A serine flanked by an aspartate and a leucine marks this site, and in acyl carrier proteins it is the attachment point for the phosphopantetheine arm. Our target is the acyl carrier protein of Nakaseomyces, and the design is a minibinder of 92 residues.

Target: MFSRLVPRLATRALIPSTVIARPMLVTPMLMRQYSVKSKDEISQKLIEVVKNFVKGESSQNVTADSKFHKDLGLDSLDTVELIVSIEEEFDTEIPDDVADRLTSIRETIDYLASQKN

Starting design: SSEDDAEAALAELMKLYDQVTERLAEIVEEAAEKDADDRKFVKDVVRDLMDKVDKIVRNAMRDNSSPALRRAIRAIKRLYKEAIKEIRARVQ

Predicted starting complex, target first:
């Protein structure tokens, strides 16, 4: 039944095939799998946000373990602006006391994952 | 020692002040490409921020304790974040 509706999806609808490949479906695992997928999705999205922010050669070195200052060369205001960009992309608000403690992509992934309840 | 802590906090505050001043000048310069209403808005936000930052720095230096200097650092970062969000919301 479902696939017969493809025509309605017109196009770019690349059918979010990728989405479907991520089994929503199999949502079953429900909590554990869901949490794992959510954290992986956060990691991928966050790395993209940071790559777009740092641009240039530094963007090639962005990984889930990159530290904002030591690895990416961001100063304190760069980090504030990066946090604003992250808030916009994830449609969330990061309290200032939390933002002051976030020094790496890993810590930021962990925080964002804790907020996706 | 507390004197070493205050000296370190003062150095950090002055570095932040220089960074804010420089970045705000760049923001105003980038706004030159906007229409007159948006450019005025950006300049007004930057001016209001700088006035607050200047007052915060003067008060913290007068106190000159490590806690006061570190509170100033946090307050300036928060004000900067708010200004950037306000500018982005207006001029996208």
């Amino acid at each position: 039944m479902f696939s017969r509706l493809v025509p309605r999806l017109a196009t770019r609808a690349l059918i979010p095939s990728t989405v479907i490949a991520r089994p929503m479906l199999v949502t079953p695992m429900l909590m554990r799998q869901y949490s794992v997928k959510s954290k992986d999705e956060i990691s991928q999205k966050l790395i993209e946000v940071v790559k777009n922010f740092v641009k240039g050669e530094s963007s090639q070195n962005v990984t889930a373990d990159s530290k904002f200052h030591k690895d990416l060369g961001l100063d304190s205001l760069d980090t504030v602006e990066l946090i604003v960009s992250i808030e916009e992309e994830f449609d969330t608000e990061i309290p200032d006391d939390v933002a002051d403690r976030l020094t790496s992509i890993r810590e930021t992934i962990d925080y964002l994952a804790s907020q996706k309840n | 020692s507390s004197e070493d802590d205050a000296e370190a906090a003062l150095a950090e505050l002055m570095k932040l002040y220089d960074q804010v001043t420089e970045r705000l000048a760049e923001i105003v310069e980038e706004a030159a490409e906007k229409d007159a209403d948006d450019r005025k808005f950006v300049k007004d936000v930057v001016r209001d921020l700088m006035d607050k930052v200047d007052k915060i720095v003067r008060n913290a230096m007068r106190d000159n304790s490590s806690p006061a200097l570190r509170r100033a650092i946090r307050a300036i970062k928060r004000l900067y974040k708010e200004a950037i969000k306000e500018i982005r919301a207006r001029v996208q």

Every structure and every effect on binding described here comes from computation, not experiment.

The serine is the target's S76. It begins a helical stretch on which the hydrophobic L77, V80 and V84 lie among acids, including D75, D78, E81, E87 and E88, with D96 nearby. The starting binder covers L77 with L16, Q19 and V20 of helix 1, while its helix 3 lays Y80 and several basic side chains along the site. Each step mutates the best design so far, called the reference. Mutations are always in the binder.

Step 1. The binder with L10R, K15D, L16I and R23K is predicted to be a stronger hit than the reference, here the starting design. All four lie in helix 1, where positions 10 and 15 have no lasting contact before or after. I16 only grazes the target's S76 and L77, whereas L16 rested on L77. R23 paired with the target's E81, but K23 pairs with D75 and D78 and lies against L77 and D78.

The pose shifts as well. The binder's Q19 gains hydrogen bonds to the backbone of S76 and L77, and its I84 meets the target's E81, while its R78 leaves D96 and its K85 leaves E87. Better anchoring around the serine is a plausible explanation, though no single mutation can take the credit. All four are carried forward.

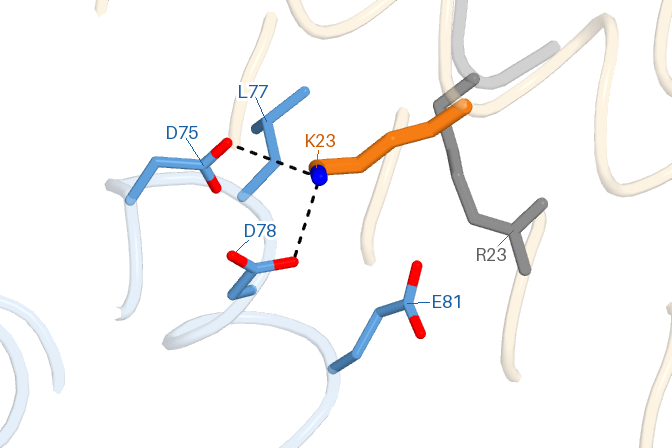
R23K beside the target's D75, L77, D78 and E81, with the old side chain gray, the new one orange and target residues blue. The close-ups each come from a single predicted structure, whose polar contacts are dashed; some don't hold up in repeat predictions, and the text doesn't count them.

Step 2. The variant assessed here carries I16M, K81R, I84L and K85M, and its predicted binding is far weaker than that of the reference. M16 and L84 make much the same contacts as their predecessors. In helix 3, R81 keeps the salt bridge to the target's E87 but loses the one to D96, and M85 slips back from V84. The binder's Y80 also loses its hold on the target's E81, which now pairs with the binder's R88. Any of these losses may contribute, and the reference stays.

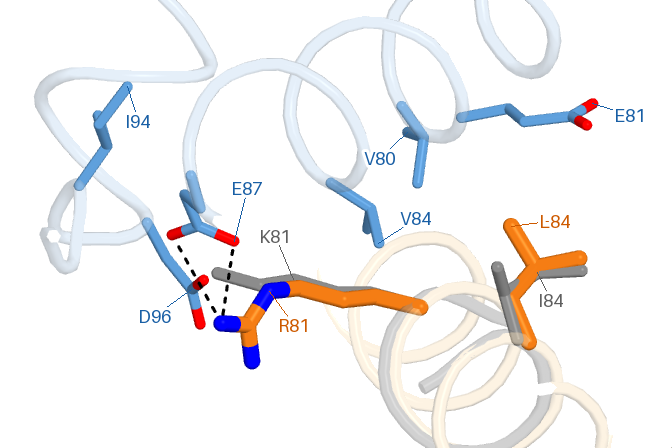
K81R and I84L near the target's V80, E81, V84, E87 and D96.

Step 3. Set against the reference, Y80L is computed to be far worse. The tyrosine, in helix 3, lies across the target's L77, V80 and E81 and hydrogen-bonds to E81. Leucine keeps the two hydrophobic neighbors but loses E81 entirely. The binder's K23 and R88 pair with that acid instead, and K23 gives up D75 and L77. Since this is a single mutation, we can infer that hydrophobicity alone is not enough here: the ring's reach, and perhaps its hydroxyl, seems to matter. Y80 is retained.

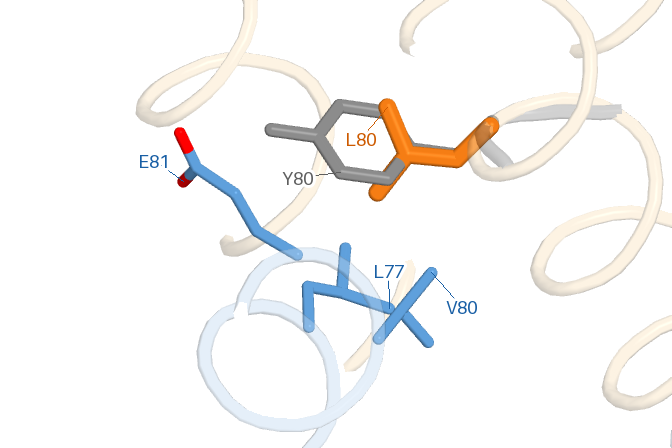
Y80L against the target's L77, V80 and E81.

Step 4. The binder with V20A is a stronger predicted hit than the reference. Valine at this helix 1 position presses on the target's L77, while alanine only brushes it. The contacts alone do not explain why touching less should help. Possibly the smaller side chain leaves L77 more room, and alanine also suits a helix better than the beta-branched valine does. V20A joins the reference.

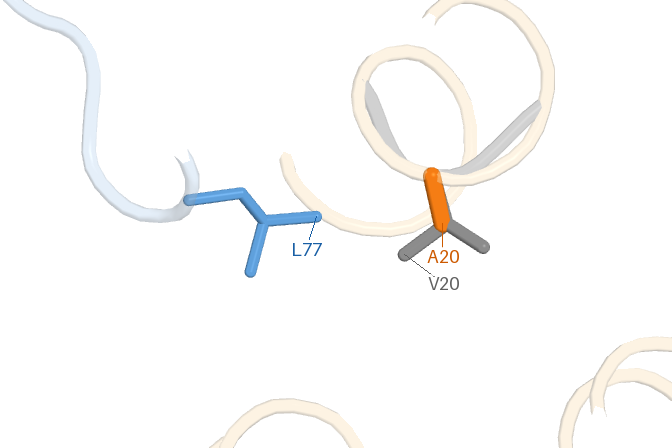
V20A beside the target's L77, with the old binder overlaid on the new pose.

Step 5. Here we assess R78K, whose modelled binding is on par with that of the reference. The arginine, in helix 3, forms a salt bridge with the target's D96, which the shorter lysine scarcely reaches. Meanwhile the binder's K85 gains a bridge to E87. Either the two changes offset each other or the arginine's bridge is worth little. With no gain, R78 stays.

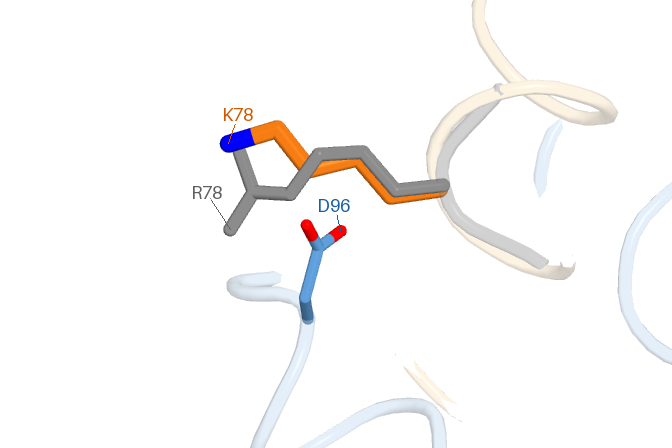
R78K near the target's D96.

Step 6. Compared with the reference, I16V, E30Q, I84L and K85E together give a worse prediction. V16 only skims the target's S76, on which I16 rests. Position 30 remains out of contact, and L84 meets the target's E81 as isoleucine does. The clearest chemical change is in helix 3, where K85 lay on the target's V84 and E85 now puts a negative charge close to E87. Repulsion is a reasonable suspect, although it is not tested alone. The set is dropped.

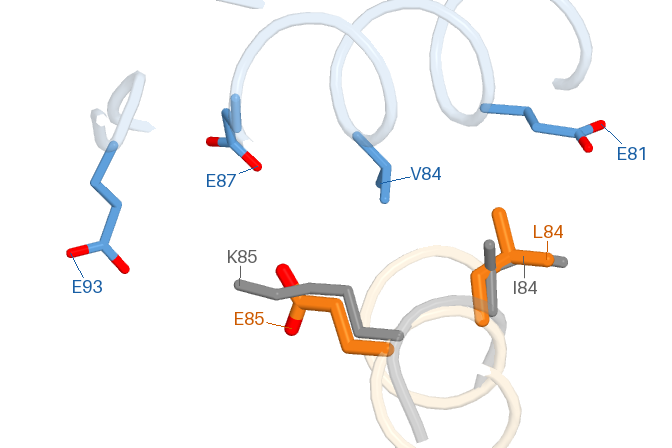
K85E and I84L near the target's E81, V84 and E87.

Step 7. The binder with K23R, R78Y, Y80V and R88M is expected to be a far weaker hit than the reference. It has no reliable pose, so we can only ask what is removed. R78 paired with the target's D96, and Y80 covered L77, V80 and E81. R88 lay on V84, hydrogen-bonded to S85 and paired with E88. Losing two positive charges and the central ring probably strips helix 3 of much of its grip, and K23's bridges to D75 and D78 are put at risk too. None of these is kept.

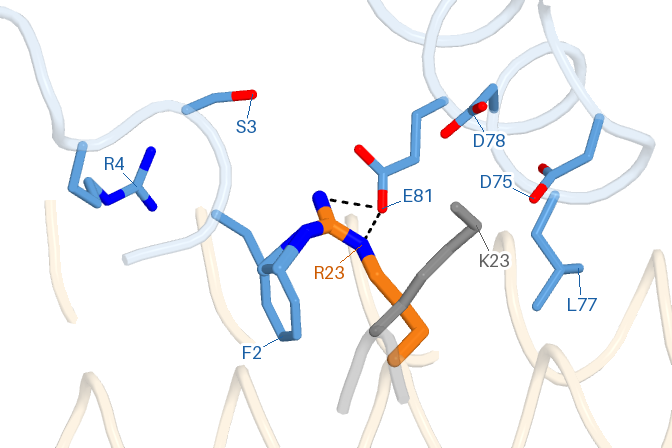
K23R near the target's D75, L77, D78 and E81.

Step 8. The variant under assessment has A20Q, E30D, K77Y and I87V, and its computed binding is far weaker than that of the reference. Again the binder cannot be placed with confidence. Positions 30 and 87 have no stable contacts to lose, so suspicion falls on the others. Glutamine adds bulk beside the target's L77, and tyrosine replaces a flexible, charged helix 3 side chain that rests on V80. Crowding is plausible but unproven, and the reference is unchanged.

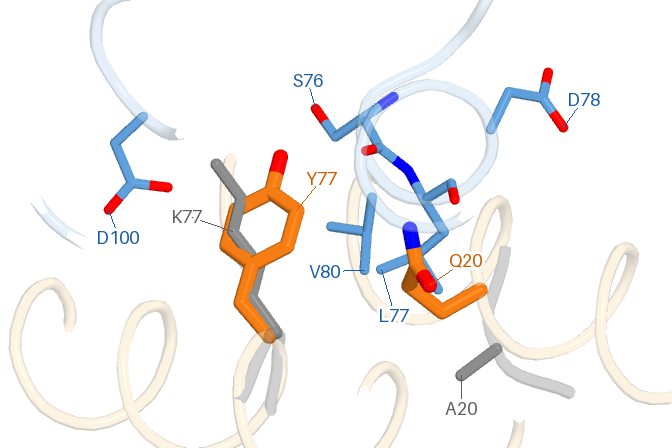
K77Y and A20Q near the target's S76, L77 and V80, with the variant overlaid on the earlier pose.

Step 9. Against the reference, A20V, E30F, K77W and R88D are predicted to be far worse, and no trustworthy pose emerges. F30 lies outside the reference's interface. V20 undoes step 4, tryptophan puts a large ring where lysine met the target's V80, and D88 places an acid where arginine paired with the target's E88. Both bulk and charge repulsion could be at work. The variant is set aside.

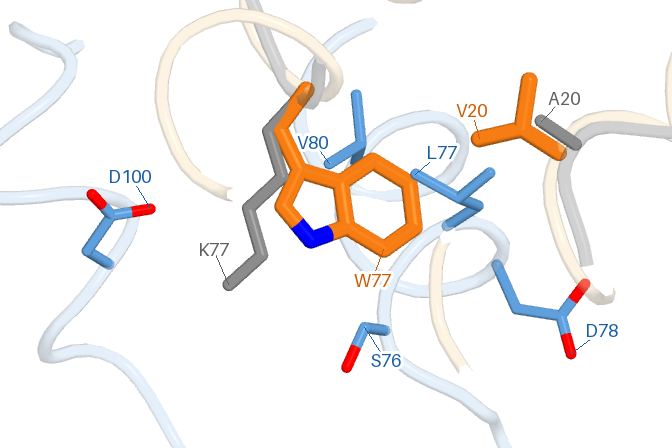
K77W and A20V near the target's S76, L77 and V80, with the variant overlaid on the earlier pose.

Step 10. The binder with K77A alone is a far weaker predicted hit than the reference. Lysine lies against the target's V80, whereas alanine hardly reaches V80 or L77. The pose shifts, costing the binder's K81 its bridge to E87 and its I84 the contact with E81. Remember that lysine is a hydrocarbon chain as well as a charge. That chain appears to help seat helix 3, and the charge may suit the acidic surroundings even without a salt bridge. K77 remains.

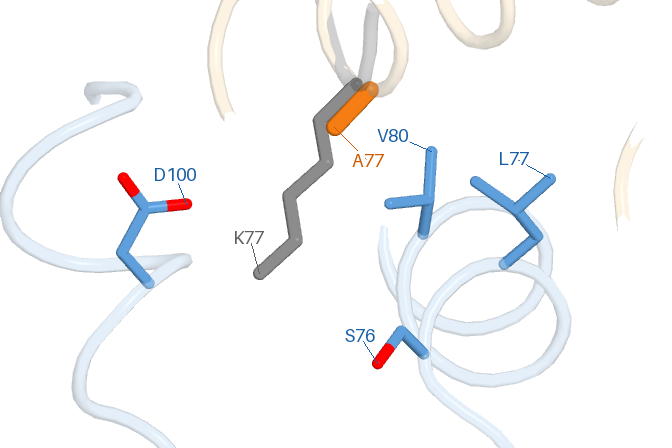
K77A beside the target's S76, L77 and V80.

Step 11. We assess A20L, E26Y, K77S and K81E together, and their modelled binding is far weaker than that of the reference. No dependable pose is found. Y26 replaces a residue with no regular contact, L20 adds bulk near the target's L77, and S77 shortens the side chain that step 10 showed to be sensitive. K81 lay on the target's V80 and V84 and bridged E87 and D96, so a glutamate there would probably repel both former partners. All four are discarded.

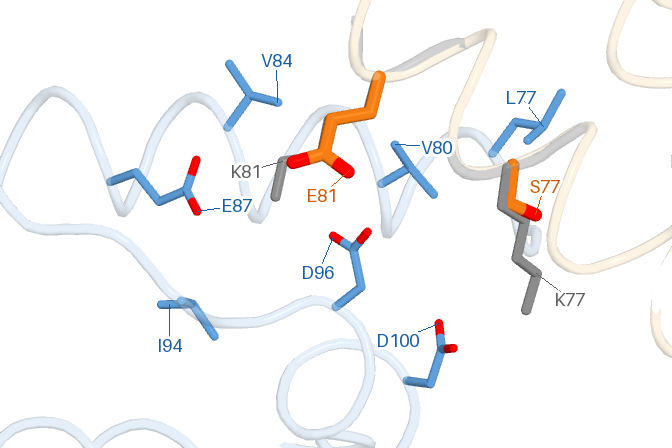
K81E and K77S near the target's V80, V84, E87 and D96, with the variant overlaid on the earlier pose.

Step 12. Relative to the reference, E30K is computed to be equivalent. Neither side chain at this helix 1 position makes a lasting contact. Adding positive charge evidently does not help by itself, even against an acidic site, presumably because it has no partner in reach. E30 is kept.

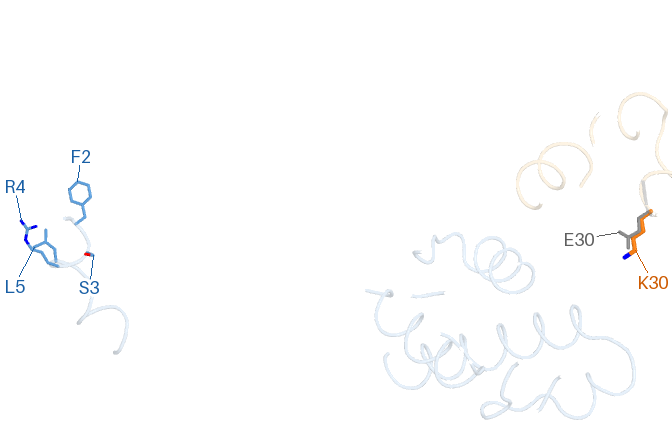
E30K with the target's F2, S3, R4 and L5.

Step 13. The binder with K23E, K34R, K77R and I84D is predicted to be a weaker hit than the reference. It adopts a different pose, in which none of the four holds a contact. Position 34, in a loop, had none before. But K23 paired with the target's D75 and D78, K77 rested on V80, and I84 lay against E81. Introducing acids opposite acids at positions 23 and 84 may be what displaces the binder, so we learn little about R77 itself. The reference stands.

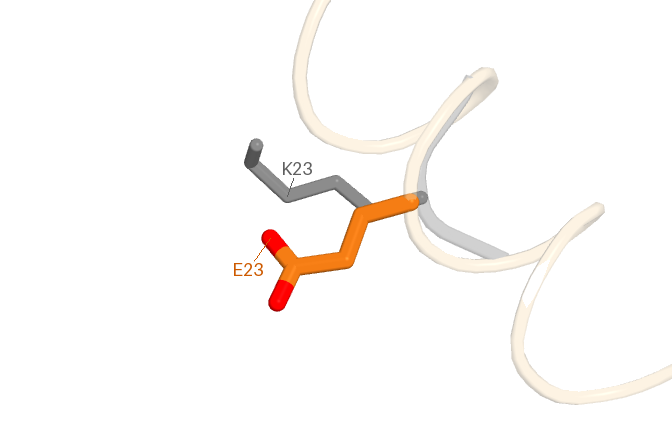
K23E, with the old binder overlaid on the new pose and no target residue near enough to draw.

Step 14. This variant carries Q19F, K23L, I27V and E30I, and its expected binding is far weaker than that of the reference. The pose is different, and none of these helix 1 positions stays in touch with the target. Positions 27 and 30 were already free. Phenylalanine, however, cannot replace Q19's hydrogen bonds to the backbone of the target's S76 and L77, nor can leucine replace K23's salt bridges. This end of the site seems to need polar partners despite its exposed leucine. Nothing is carried forward.

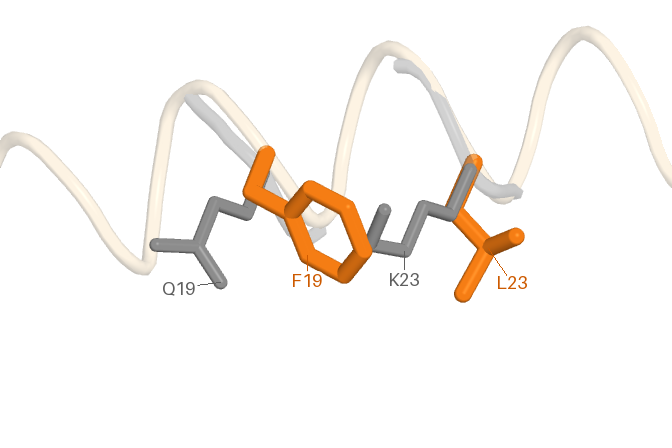
K23L and Q19F, with the old binder overlaid on the new pose and no target residue near enough to draw.

Step 15. Compared with the reference, E26Q gives an equivalent prediction. It removes a negative charge from helix 1 while preserving the side chain's size. Neither residue engages the target consistently, which fits the lack of effect, and E26 stays.

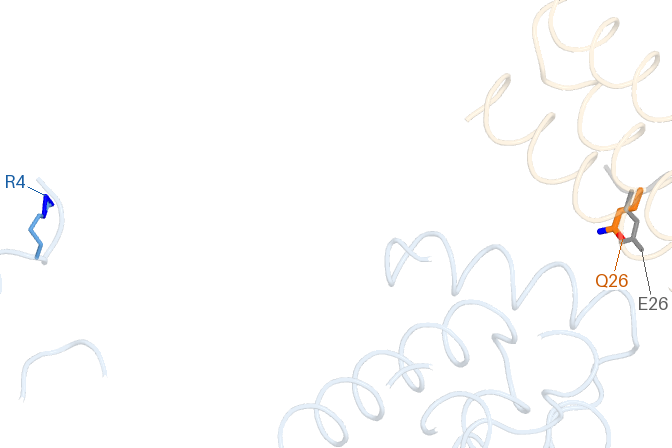
E26Q with the target's R4.

Step 16. The binder with K34E is modelled as a hit comparable to the reference. This loop position is out of contact with either charge. A bridge appears between the binder's K85 and the target's E87, as in step 5, again without a net benefit. The mutation is not adopted.

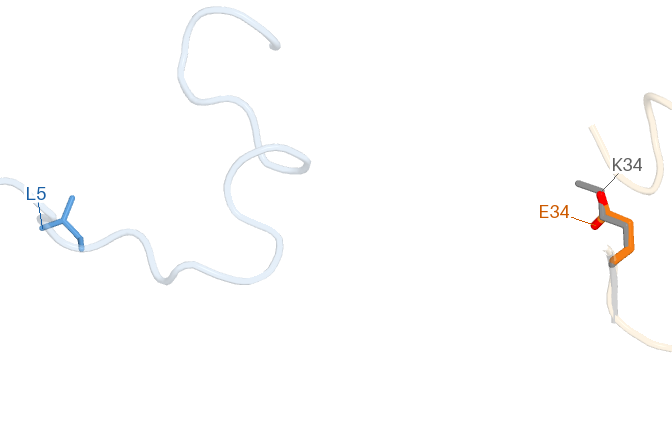
K34E with the target's L5.

Step 17. The variant assessed has K23R, E26R, I27L and Y80V, and its predicted binding is far weaker than that of the reference. R23 keeps the target's D78 but trades D75 for E81, R26 just brushes D78, and position 27 stays clear. The binder's V80 touches only L77, leaving the target's V80 and E81 without the ring's cover, although the binder's I84 gains a contact with V84. The resemblance to step 3 suggests that losing tyrosine is a major cost, but the other mutations may share the blame. The reference is retained.

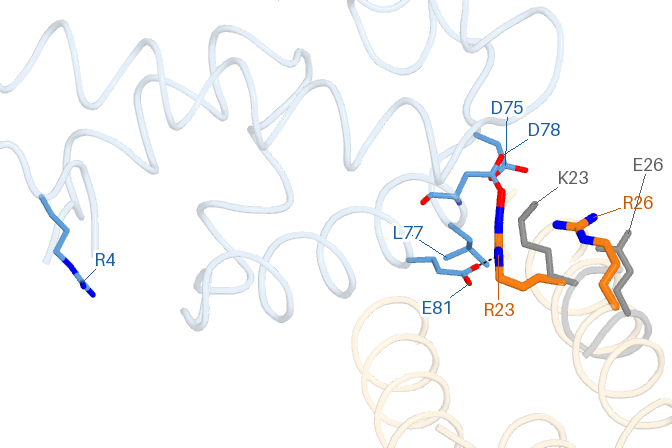
K23R and E26R near the target's D75, L77, D78 and E81.

Step 18. Against the reference, I87L is computed to be equivalent. Although it sits in helix 3 next to the binder's R88, neither isomer has a stable contact with the target. Moving the branch point appears to matter little, and I87 stays.

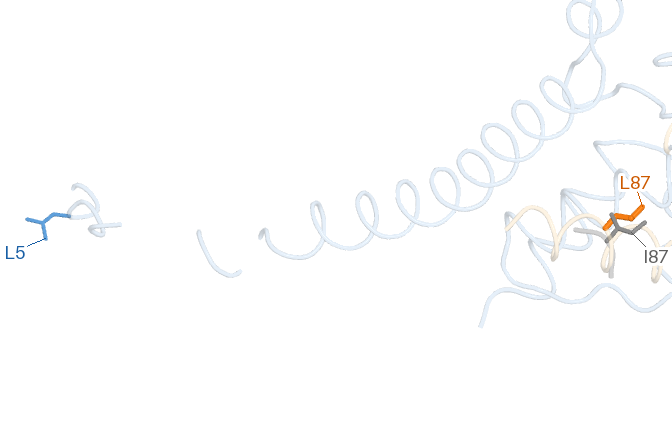
I87L with the target's L5.

Step 19. The binder with E30L, A31S, K85M and V91T is a predicted hit comparable to the reference. Positions 30 and 31 in helix 1, and 91 in helix 3, remain off the interface. M85 rests on the target's V84 as lysine does, and the binder's K23 adds packing against D78. Position 85 thus seems able to do without its charge, which also makes K85M a less likely culprit in step 2. The set is not taken up.

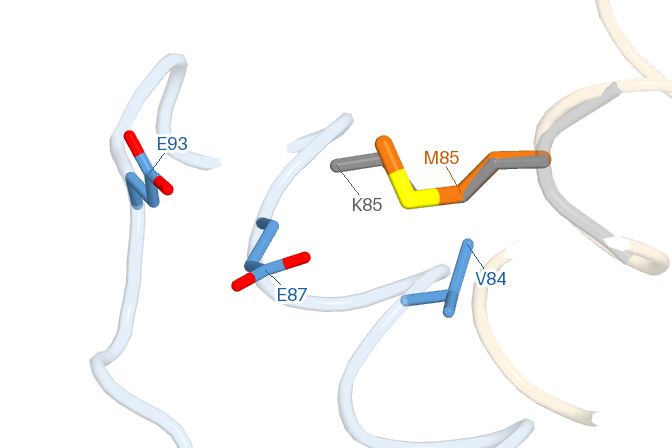
K85M near the target's V84, E87 and E93.

The best design overall is the one from step 4, carrying L10R, K15D, L16I, V20A and R23K. It is predicted to bind far better than the starting design, with a confidently modelled interface.

Final design: SSEDDAEAARAELMDIYDQATEKLAEIVEEAAEKDADDRKFVKDVVRDLMDKVDKIVRNAMRDNSSPALRRAIRAIKRLYKEAIKEIRARVQ

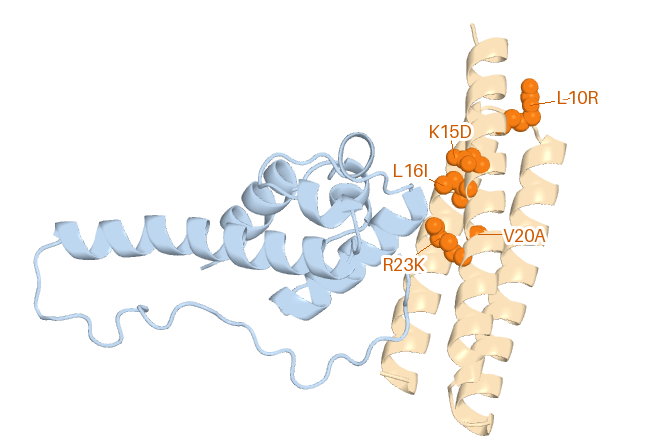
The whole final complex, with the target pale blue, the binder pale orange and side chains that differ from the start shown as orange spheres.

What does this target want? The predictions favor a binder that covers the hydrophobic strip of L77, V80 and V84 while offering positive charge to the acids around it. In helix 1, they favor a small residue at position 20, glutamine at 19 to hydrogen-bond with the target's backbone at S76 and L77, and lysine at 23 to pair with D75 and D78. Isoleucine at 16 rests on S76. Of these, only position 20 is tested alone.

In helix 3, single mutations give the firmest support to tyrosine at 80, spanning the target's L77, V80 and E81, and to lysine at 77, lying on V80. Combined mutations suggest keeping K81 for the target's E87 and D96, I84 against E81, and R88 for S85 and E88. Position 78 accepts arginine or lysine, position 85 appears to accept lysine or methionine, and the substitutions at 26, 30, 34 and 87 that stand alone make little difference.

The predictions argue against replacing the binder's Y80 with an aliphatic residue or trimming its K77. Less directly, they warn against bulk at 20 or 77, hydrophobic replacements at 19 and 23, and acids at 23, 81, 84, 85 or 88, where they would face the target's own negative charges.